Designing a minibinder against a Burkholderiales thioesterase domain

The surface this binder covers runs from a helix bearing acidic and hydrophobic side chains, across a proline-rich stretch, to neighbouring strands and loops. It belongs to a thioesterase domain-containing protein from Burkholderiales, and the binder is a helical protein of 83 residues.

Target sequence: METQTLTDHDQIVEAFFDKLRSFPLPKGIELELPPKCAREAPARYVEYVPGEKLVGEIVVPLQYANPLGQLQGGFLSALFDNLMAPLCYAAAGPTTSIDIATSFVRPIAVGESILIDVRIRRLGRRAVHMTAEAFDKEGQLVATSTSNLIPMG

Starting binder: MNFEEILKEKRRELRFYYEIIAKKFGKSDDEKTKDYQKLIQEILKEFKKDENKPDTDEKSVYKKLYNLAYYVSILRSFAIKLS

Structure prediction before any mutation:
């Protein structure tokens, strides 16, 4: 009753819109929804458990390629954050990332699809701790990430 | 933000990649072609469903733009794999 698992992409998108718009904003601040980063690397959402979990599939953008045609490490963090940030915002309200640490387990080619599974590990009043894993289409682990976020004011 | 221009641009992108894919696949019956045809029909169904809705509802515009961006990313990836 307190937690409702959503597995339909359109329902998940609508749930995020409603949650993001439900929080009061400081005067003079406007939300751009969807943000440009989401338009660059949009996800198809697979599963959402409010306050706990978000799973989405992302096609790795071509413009994120290093000289070898593989996903550049800094942009890997951006792909993880495209799911971490909305899960955190929907659970805790406006937050900002203090850090994001990511590691490749296997190379990731641009233009390929990856599945990103994001989890809230601690939802505290002063900080949110999150972890994530990314998998290729064969189900192999290709990357991991952790992040800490704090409230915006 | 000019959502109408952005939506128009994303629809043009979608059509561009759809036409590339359609040209290359023709009347093929293999498994990859069947998967592509299913994906395209799903996209066309969603695209037609949203075409007649008014764009004054922010939530509807948000969902439409997000979904169009996702469909563009998939068709682009698929079109590139065909080239």
């Amino acid at each position: 009753m307190e937690t409702q698992t959503l597995t339909d992409h359109d329902q998940i998108v609508e749930a995020f819109f409603d949650k993001l718009r439900s929080f009061p904003l400081p005067k003079g601040i406007e939300l751009e929804l969807p943000p440009k980063c989401a338009r660059e690397a949009p996800a198809r959402y697979v599963e959402y458990v409010p306050g706990e979990k978000l799973v989405g599939e992302i096609v790795v953008p071509l413009q994120y390629a290093n000289p070898l045609g593989q996903l550049q490490g800094g942009f890997l963090s951006a792909l993880f954050d495209n799911l971490m940030a909305p899960l955190c915002y929907a659970a805790a309200g406006p937050t900002t990332s203090i850090d994001i640490a990511t590691s490749f387990v296997r190379p990731i080619a641009v233009g390929e699809s990856i599945l990103i599974d994001v989890r809230i590990r601690r939802l505290g009043r002063r900080a949110v701790h999150m972890t994530a894993e990314a998998f290729d289409k064969e189900g192999q682990l290709v990357a991991t990430s952790t992040s800490n976020l704090i409230p915006m004011g | 933000m000019n959502f109408e221009e952005i939506l128009k641009e994303k629809r043009r992108e979608l059509r561009f990649y759809y036409e590339i894919i359609a040209k290359k696949f023709g009347k093929s019956d293999d498994e990859k072609t069947k998967d592509y045809q299913k994906l395209i029909q799903e996209i066309l169904k969603e695209f037609k469903k949203d075409e007649n809705k008014p764009d004054t509802d922010e939530k509807s515009v948000y969902k439409k733009l997000y979904n169009l961006a996702y469909y563009v990313s998939i068709l682009r990836s698929f079109a590139i794999k065909l080239s």

Nothing here is measured in a lab: the structures are predicted, and each outcome is a model's judgement of the interface. Every round edits the best design so far, called the reference, and is compared with it.

Q: What happens when the starting binder receives K59Y and S73P?

A: The variant is predicted to bind worse, and the model cannot place it reliably. In the reference, binder Lys59 on helix 3 lies against target Glu14 and Phe17 and forms a salt bridge with Asp18, which tyrosine cannot do. Binder Ser73 only grazes the target, but proline there may distort the helix.

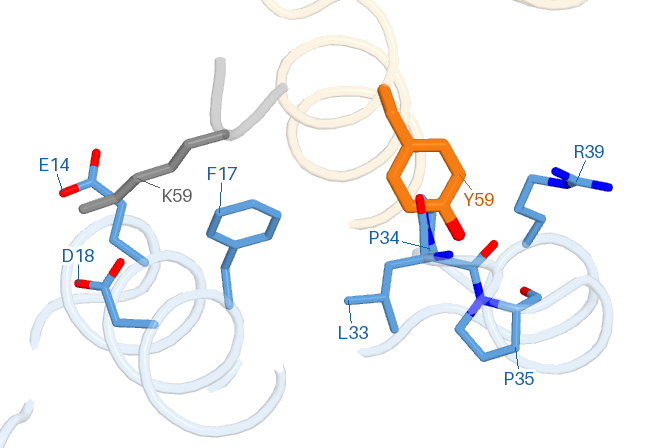
K59Y, overlaid on the earlier pose near target Glu14, Phe17 and Asp18, with the old side chain gray, the new one orange and target residues blue. Throughout, dashed lines are the polar contacts of just the one model drawn; some don't hold up in repeat predictions, and the text doesn't count them.

Q: How do E58M and L65V fare?

A: They score about level with the reference, which stays. Binder Glu58 rests on target Phe17 and pairs with Arg21, while methionine hardly reaches either. At binder position 65, valine keeps leucine's contact with target Pro34 but loses Arg39. These losses seem tolerable in this design.

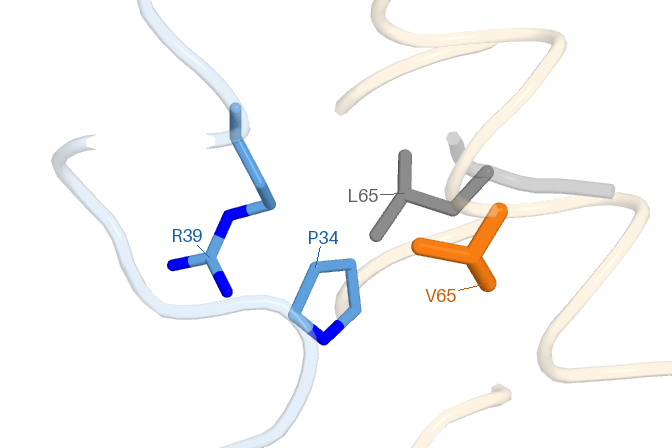
L65V beside target Pro34 and Arg39.

Q: What about K59S with R76L?

A: The pair underperforms in silico, with no dependable pose. Serine is too short and uncharged to replace binder Lys59 opposite target Asp18, and leucine replaces binder Arg76, which lies against target Leu62. Either edit could be responsible.

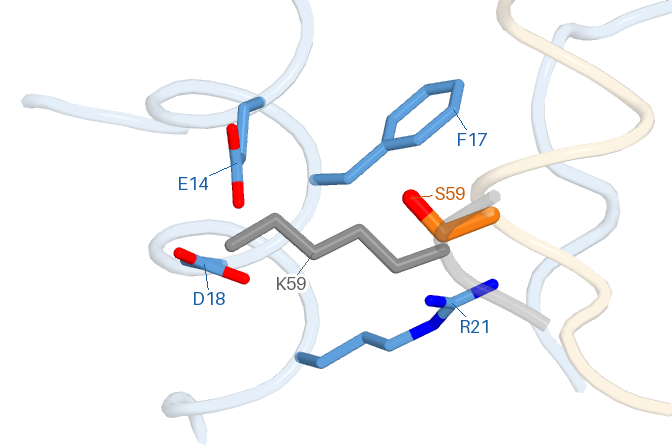
K59S near target Glu14, Phe17, Asp18 and Arg21.

Q: Where do M1V and N67F lead?

A: The variant is less likely to bind, by the model, and its placement is uncertain. In the reference, binder Met1 touches target Glu32, and binder Asn67 hydrogen-bonds to target His9 and Asp10. A phenylalanine ring cannot make those bonds and may crowd this polar spot.

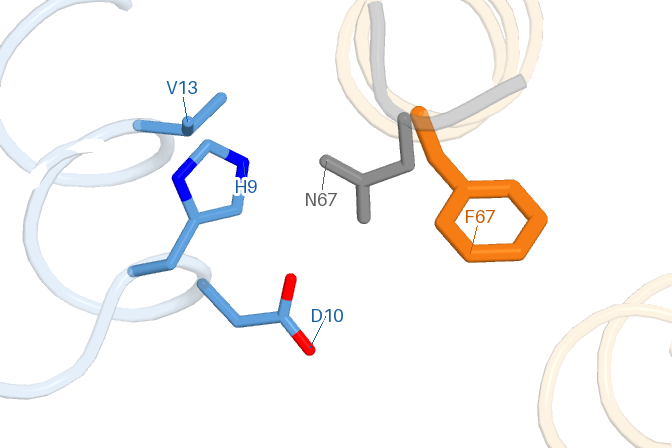
N67F near target His9, Asp10 and Val13.

Q: What comes of K63V and K81I?

A: The modelled interaction gets much stronger, and both edits enter the reference. Binder Val63 still touches target Asp10 and Glu14, though the lysine's Val13 contact and Glu14 salt bridge are gone. Binder Lys81 paired with target Glu112 but also sat near the positive Lys137, whereas isoleucine just brushes target Leu62.

Relief of that repulsion may help, as may new contacts from binder Phe3 to target Phe17 and binder Lys53 to target Asp10. Neither edit can be credited alone.

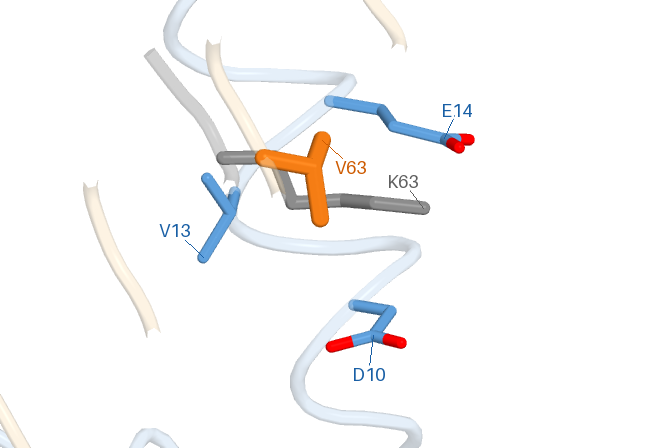
K63V beside target Asp10, Val13 and Glu14.

Q: What do Y70V and I74E do?

A: This design outperforms the reference by a wide margin in silico and replaces it. Binder Val70 keeps the tyrosine's contacts with target Pro42 and Arg44 but releases Ala43. Binder position 74 trades packing on target Val59 for packing and a salt bridge with Arg44.

The pose shifts: binder Glu46 on helix 2 also pairs with target Arg44, and binder Ile6 and Leu65 meet target Arg39, while the recent binder Phe3 and Lys53 contacts disappear. Plausibly, the smaller valine makes room for acids to gather around target Arg44.

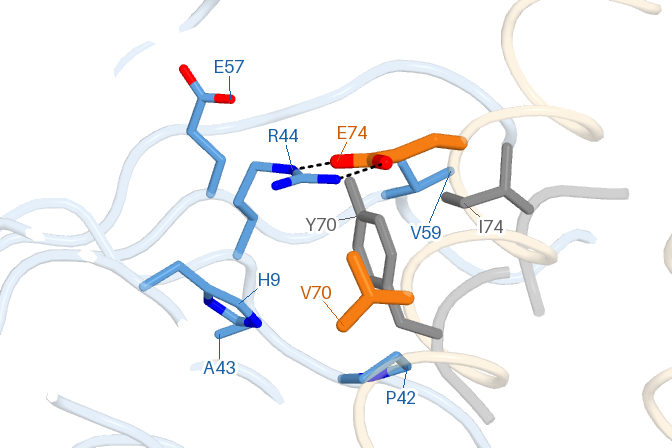
Y70V and I74E near target Pro42, Ala43, Arg44 and Val59.

Q: How does the model judge E58K with E74L?

A: It scores them far below the reference. Binder Lys58 barely reaches target Phe17 and Arg21 and has the wrong charge to pair with the arginine. Binder Leu74 leaves target Arg44 and only skims Val59, and binder Glu46 lets go of that arginine too. Losing acidic partners at both sites probably explains the drop.

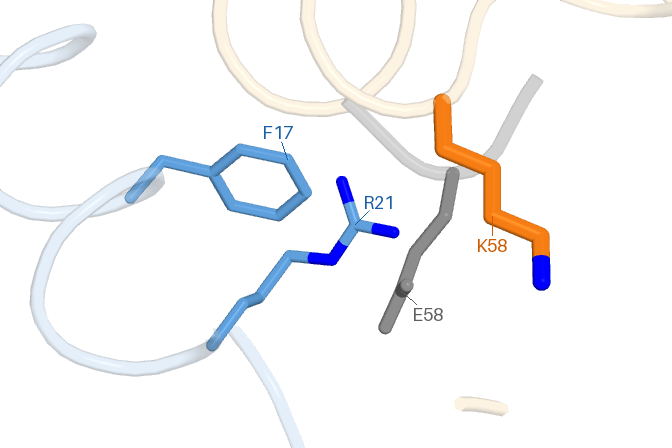
E58K beside target Phe17 and Arg21.

Q: What follows from M1N and Y66W?

A: Predicted binding is much worse. Binder Asn1 loses methionine's hold on target Glu32. Binder Tyr66 nestles among target His9, Val13, Ala38, Pro42 and Tyr45, hydrogen-bonding to Tyr45 and the Ala43 backbone. Tryptophan keeps the backbone bond and reaches target Pro34, but loses the His9 contact and the Tyr45 bond, suggesting a poorer fit.

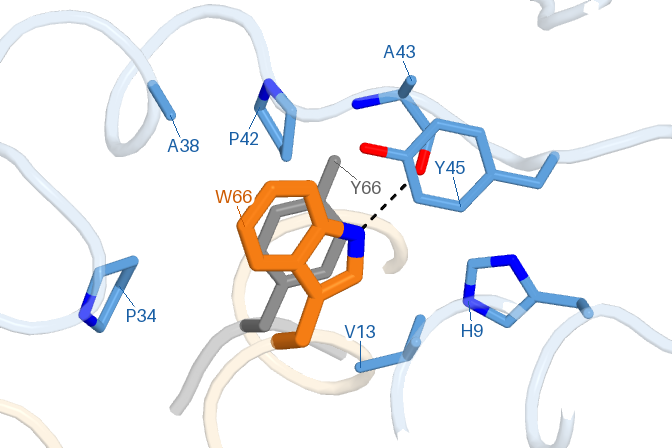
Y66W among target His9, Val13, Pro34, Ala43 and Tyr45.

Q: And I43E together with Y62F?

A: The modelled interaction becomes far weaker. Binder Phe62 touches the same target residues as the tyrosine: Val13, Phe17, Leu33 and Pro34. Binder Ile43 on helix 2 scarcely meets target Arg44, and glutamate finds no lasting partner. The salt bridge from binder Glu46 to target Arg44 disappears, but the edited residues' own contacts do not explain the result.

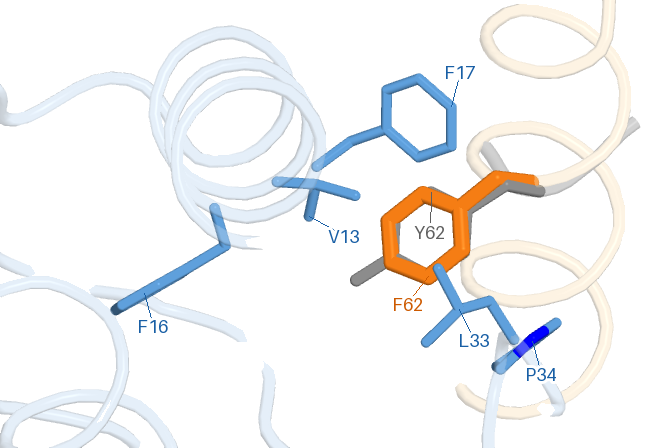
Y62F among target Val13, Phe17, Leu33 and Pro34.

Q: What is the effect of I43V and L65G?

A: The variant underperforms heavily in silico, and no trustworthy pose emerges. The edit at binder position 43 is conservative. Glycine, however, removes the side chain that binder Leu65 sets against target Pro34 and Arg39, and it tends to destabilize helices, making it the likelier cause.

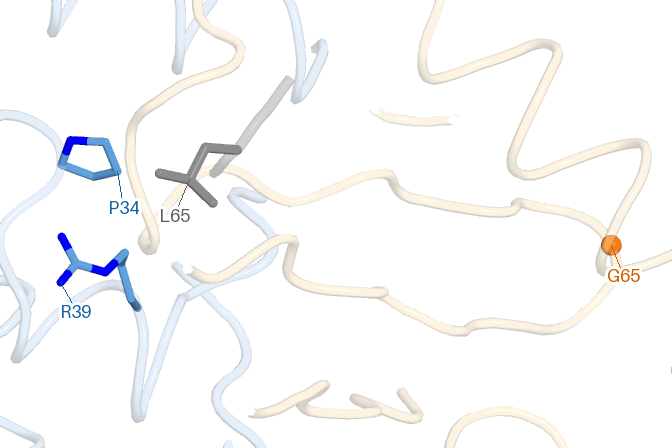
L65G, overlaid on the earlier pose beside target Pro34 and Arg39.

Q: How do I6K and E74L compare with the reference?

A: They score well below it. Binder Ile6 on helix 1 packs against target Arg39. Lysine instead pairs with target Glu32 and bonds to the Leu33 backbone, but brings positive charge near Arg39. Binder Leu74 rests on target Val59, and target Arg44 again loses its acidic partners, which the new bonds apparently cannot offset.

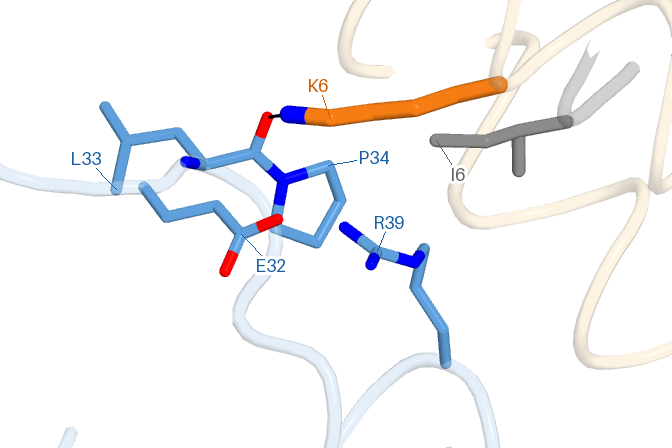
I6K near target Glu32, Leu33, Pro34 and Arg39.

Q: What happens with K59V and V70Y?

A: The design is much less likely to bind, by the model. Binder Val59 still touches target Glu14 and Phe17 but cannot pair with Asp18. The restored binder Tyr70 regains target Ala43, while binder Glu46 parts from target Arg44 and contacts of the earlier pose return. The large ring may oppose the shifted arrangement, though the lost lysine could matter as much.

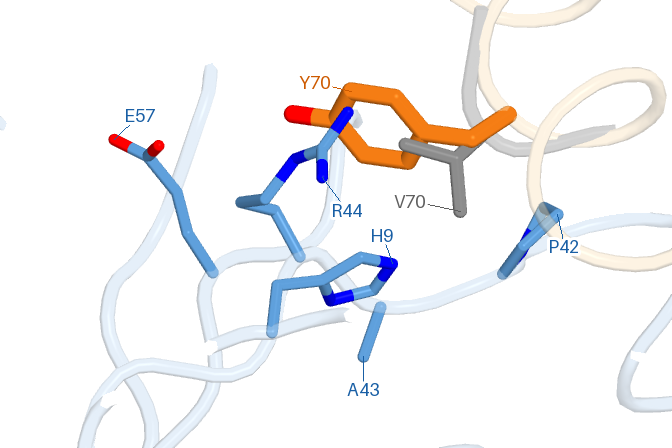
V70Y near target Pro42, Ala43 and Arg44.

Q: Where do M1Q and S73N leave the design?

A: It is predicted to bind far worse. Binder Gln1 makes no stable contact in place of methionine's with target Glu32. Binder Ser73 fits against target Pro42 and Val59, while asparagine keeps Pro42 and hydrogen-bonds to the Val59 backbone. Nearby, binder Glu74 stops packing on target Arg44, so the extra bulk may displace its neighbour.

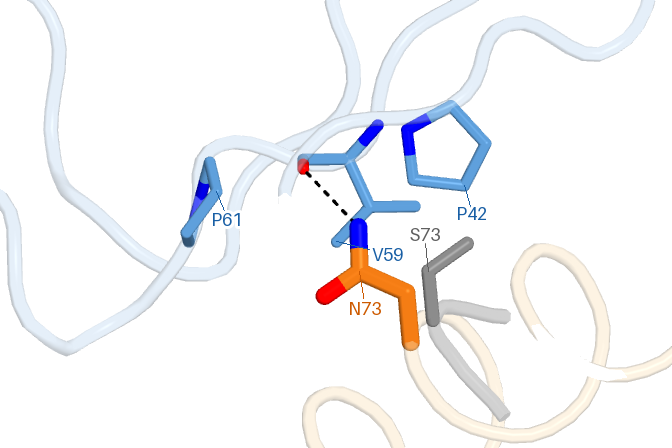
S73N beside target Pro42, Val59 and Pro61.

Q: What does the model make of E46L and E58K?

A: The interaction it predicts is much weaker. Binder Leu46 has no persistent contact where glutamate paired with target Arg44. Binder Lys58 puts a positive charge beside target Arg21, turning attraction into likely repulsion. Each edit takes an acid away from an arginine, so their shares cannot be separated.

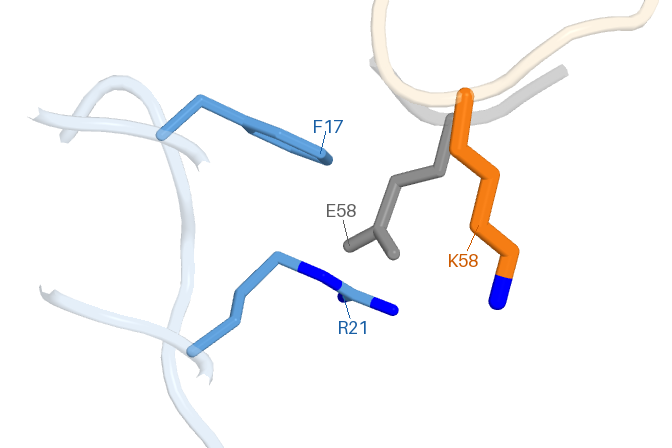
E58K near target Phe17 and Arg21.

Q: How do L65F and A69Q turn out?

A: They fall far below the reference in silico. Binder Phe65 still touches target Pro34 and Arg39, and binder Gln69 keeps alanine's contacts with target Arg39 and Pro42. However, binder Ile6 loses target Arg39. The larger side chains may crowd this arginine, although the contacts alone hardly account for such a drop.

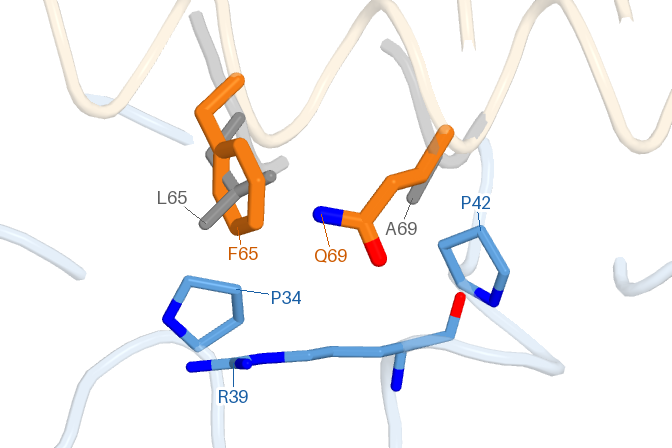
A69Q and L65F around target Pro34, Arg39 and Pro42.

Q: What results from K10R with Y66W?

A: The pair is predicted to bind considerably worse. Binder Arg10 keeps the lysine's hydrogen bond to the target Arg39 backbone, but now sits close to that residue's positive charge. Binder Trp66 again loses the target His9 contact and the Tyr45 bond. The repetition suggests that tryptophan is unsuitable, though it is never tried alone.

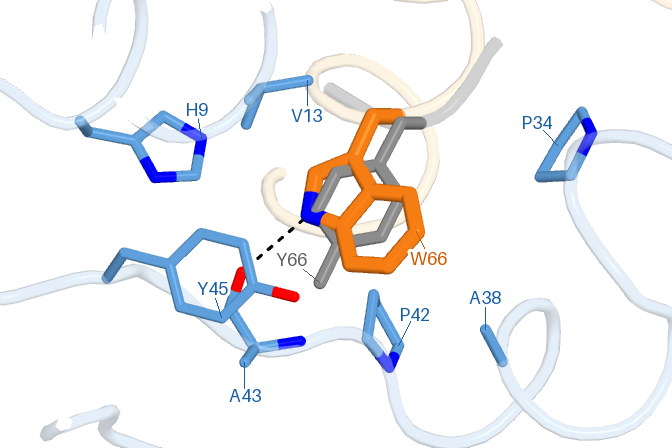
Y66W near target His9, Ala38, Pro42, Ala43 and Tyr45.

Q: How about Y66F and E74Q?

A: The modelled interaction weakens sharply. Without a hydroxyl, binder Phe66 loses the bonds to target Tyr45 and the Ala43 backbone, and it moves from Ala38 and Pro42 toward Pro34. Binder Gln74, being uncharged, only grazes target Arg44. Similar shape seems insufficient when the polar chemistry changes.

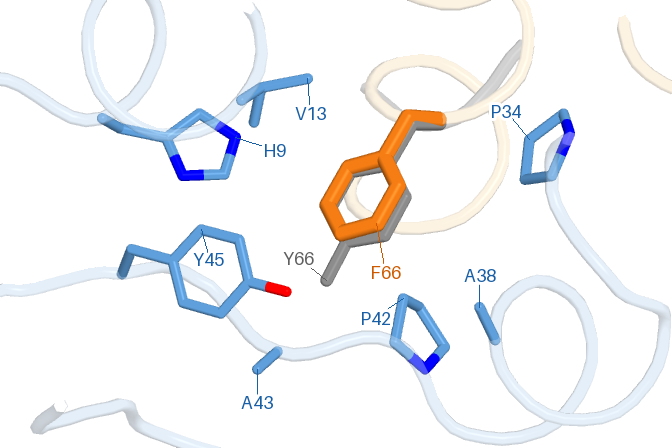
Y66F among target His9, Val13, Pro34, Ala43 and Tyr45.

Q: What do E74S and R76I bring?

A: The variant is far less likely to bind, by the model, which settles on no clear pose. Serine lacks the reach and charge that binder Glu74 offers target Arg44. Isoleucine replaces binder Arg76, whose long side chain lies against target Leu62, and this may add to the loss.

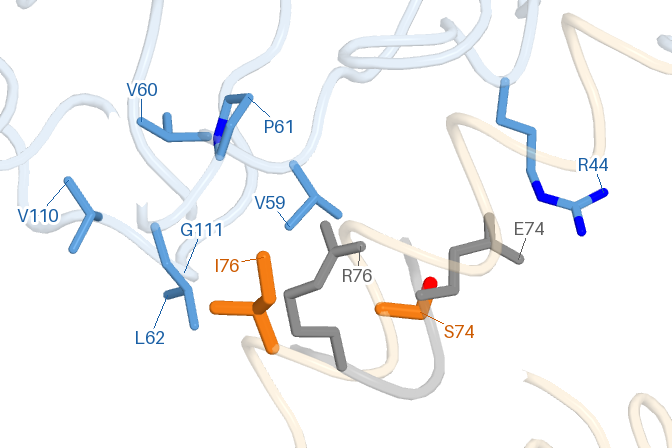
E74S and R76I, overlaid on the earlier pose near target Arg44, Val59 and Leu62.

Q: What comes of E58K with L65F?

A: The combination greatly underperforms the reference in silico. Binder Lys58 again faces the like-charged target Arg21, and binder Phe65 keeps target Pro34 but loses Arg39. Binder Glu9 gains a salt bridge to target Arg39, evidently too little to compensate, while binder Glu46 loses target Arg44.

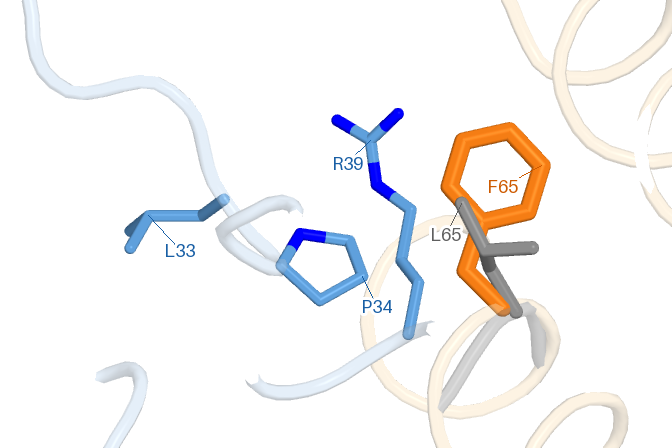
L65F beside target Leu33, Pro34 and Arg39.

The best design overall comes from round 6 and carries K63V, Y70V, I74E and K81I. It is predicted to bind far better than the starting binder, with a confidently modelled interface.

Final binder: MNFEEILKEKRRELRFYYEIIAKKFGKSDDEKTKDYQKLIQEILKEFKKDENKPDTDEKSVYVKLYNLAVYVSELRSFAIILS

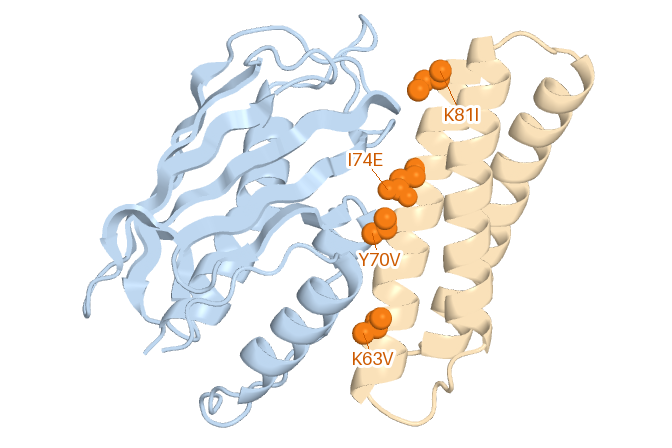
The final complex, with the target pale blue, the binder pale orange and side chains that differ from the start as orange spheres.

So what does this target want? Because edits come in pairs, preferences at single positions remain inferences. The predictions favor a binder that lays helix 3 across the site, with an aromatic residue at binder position 62 against target Val13, Phe17, Leu33 and Pro34. They also favor tyrosine at binder position 66, whose hydroxyl can bond to target Tyr45 and the Ala43 backbone, and a polar Asn67 facing target His9 and Asp10.

Around this core, they favor complementary charges: binder Glu74 and Glu46 at target Arg44, and binder Lys59 at target Asp18. Opposite target Arg21, binder Glu58 fits, and methionine appears tolerable in the starting design. Not every salt bridge is needed, since Val63 and Ile81 improve the prediction together while giving up theirs.

Along target Pro34, Arg39 and Pro42, the model prefers modest side chains, namely binder Leu65, Ala69, Val70 and Ser73. It argues against extra bulk there, glycine or proline within helix 3, replacing binder Tyr66 or Glu74, and new positive charges beside the target's arginines.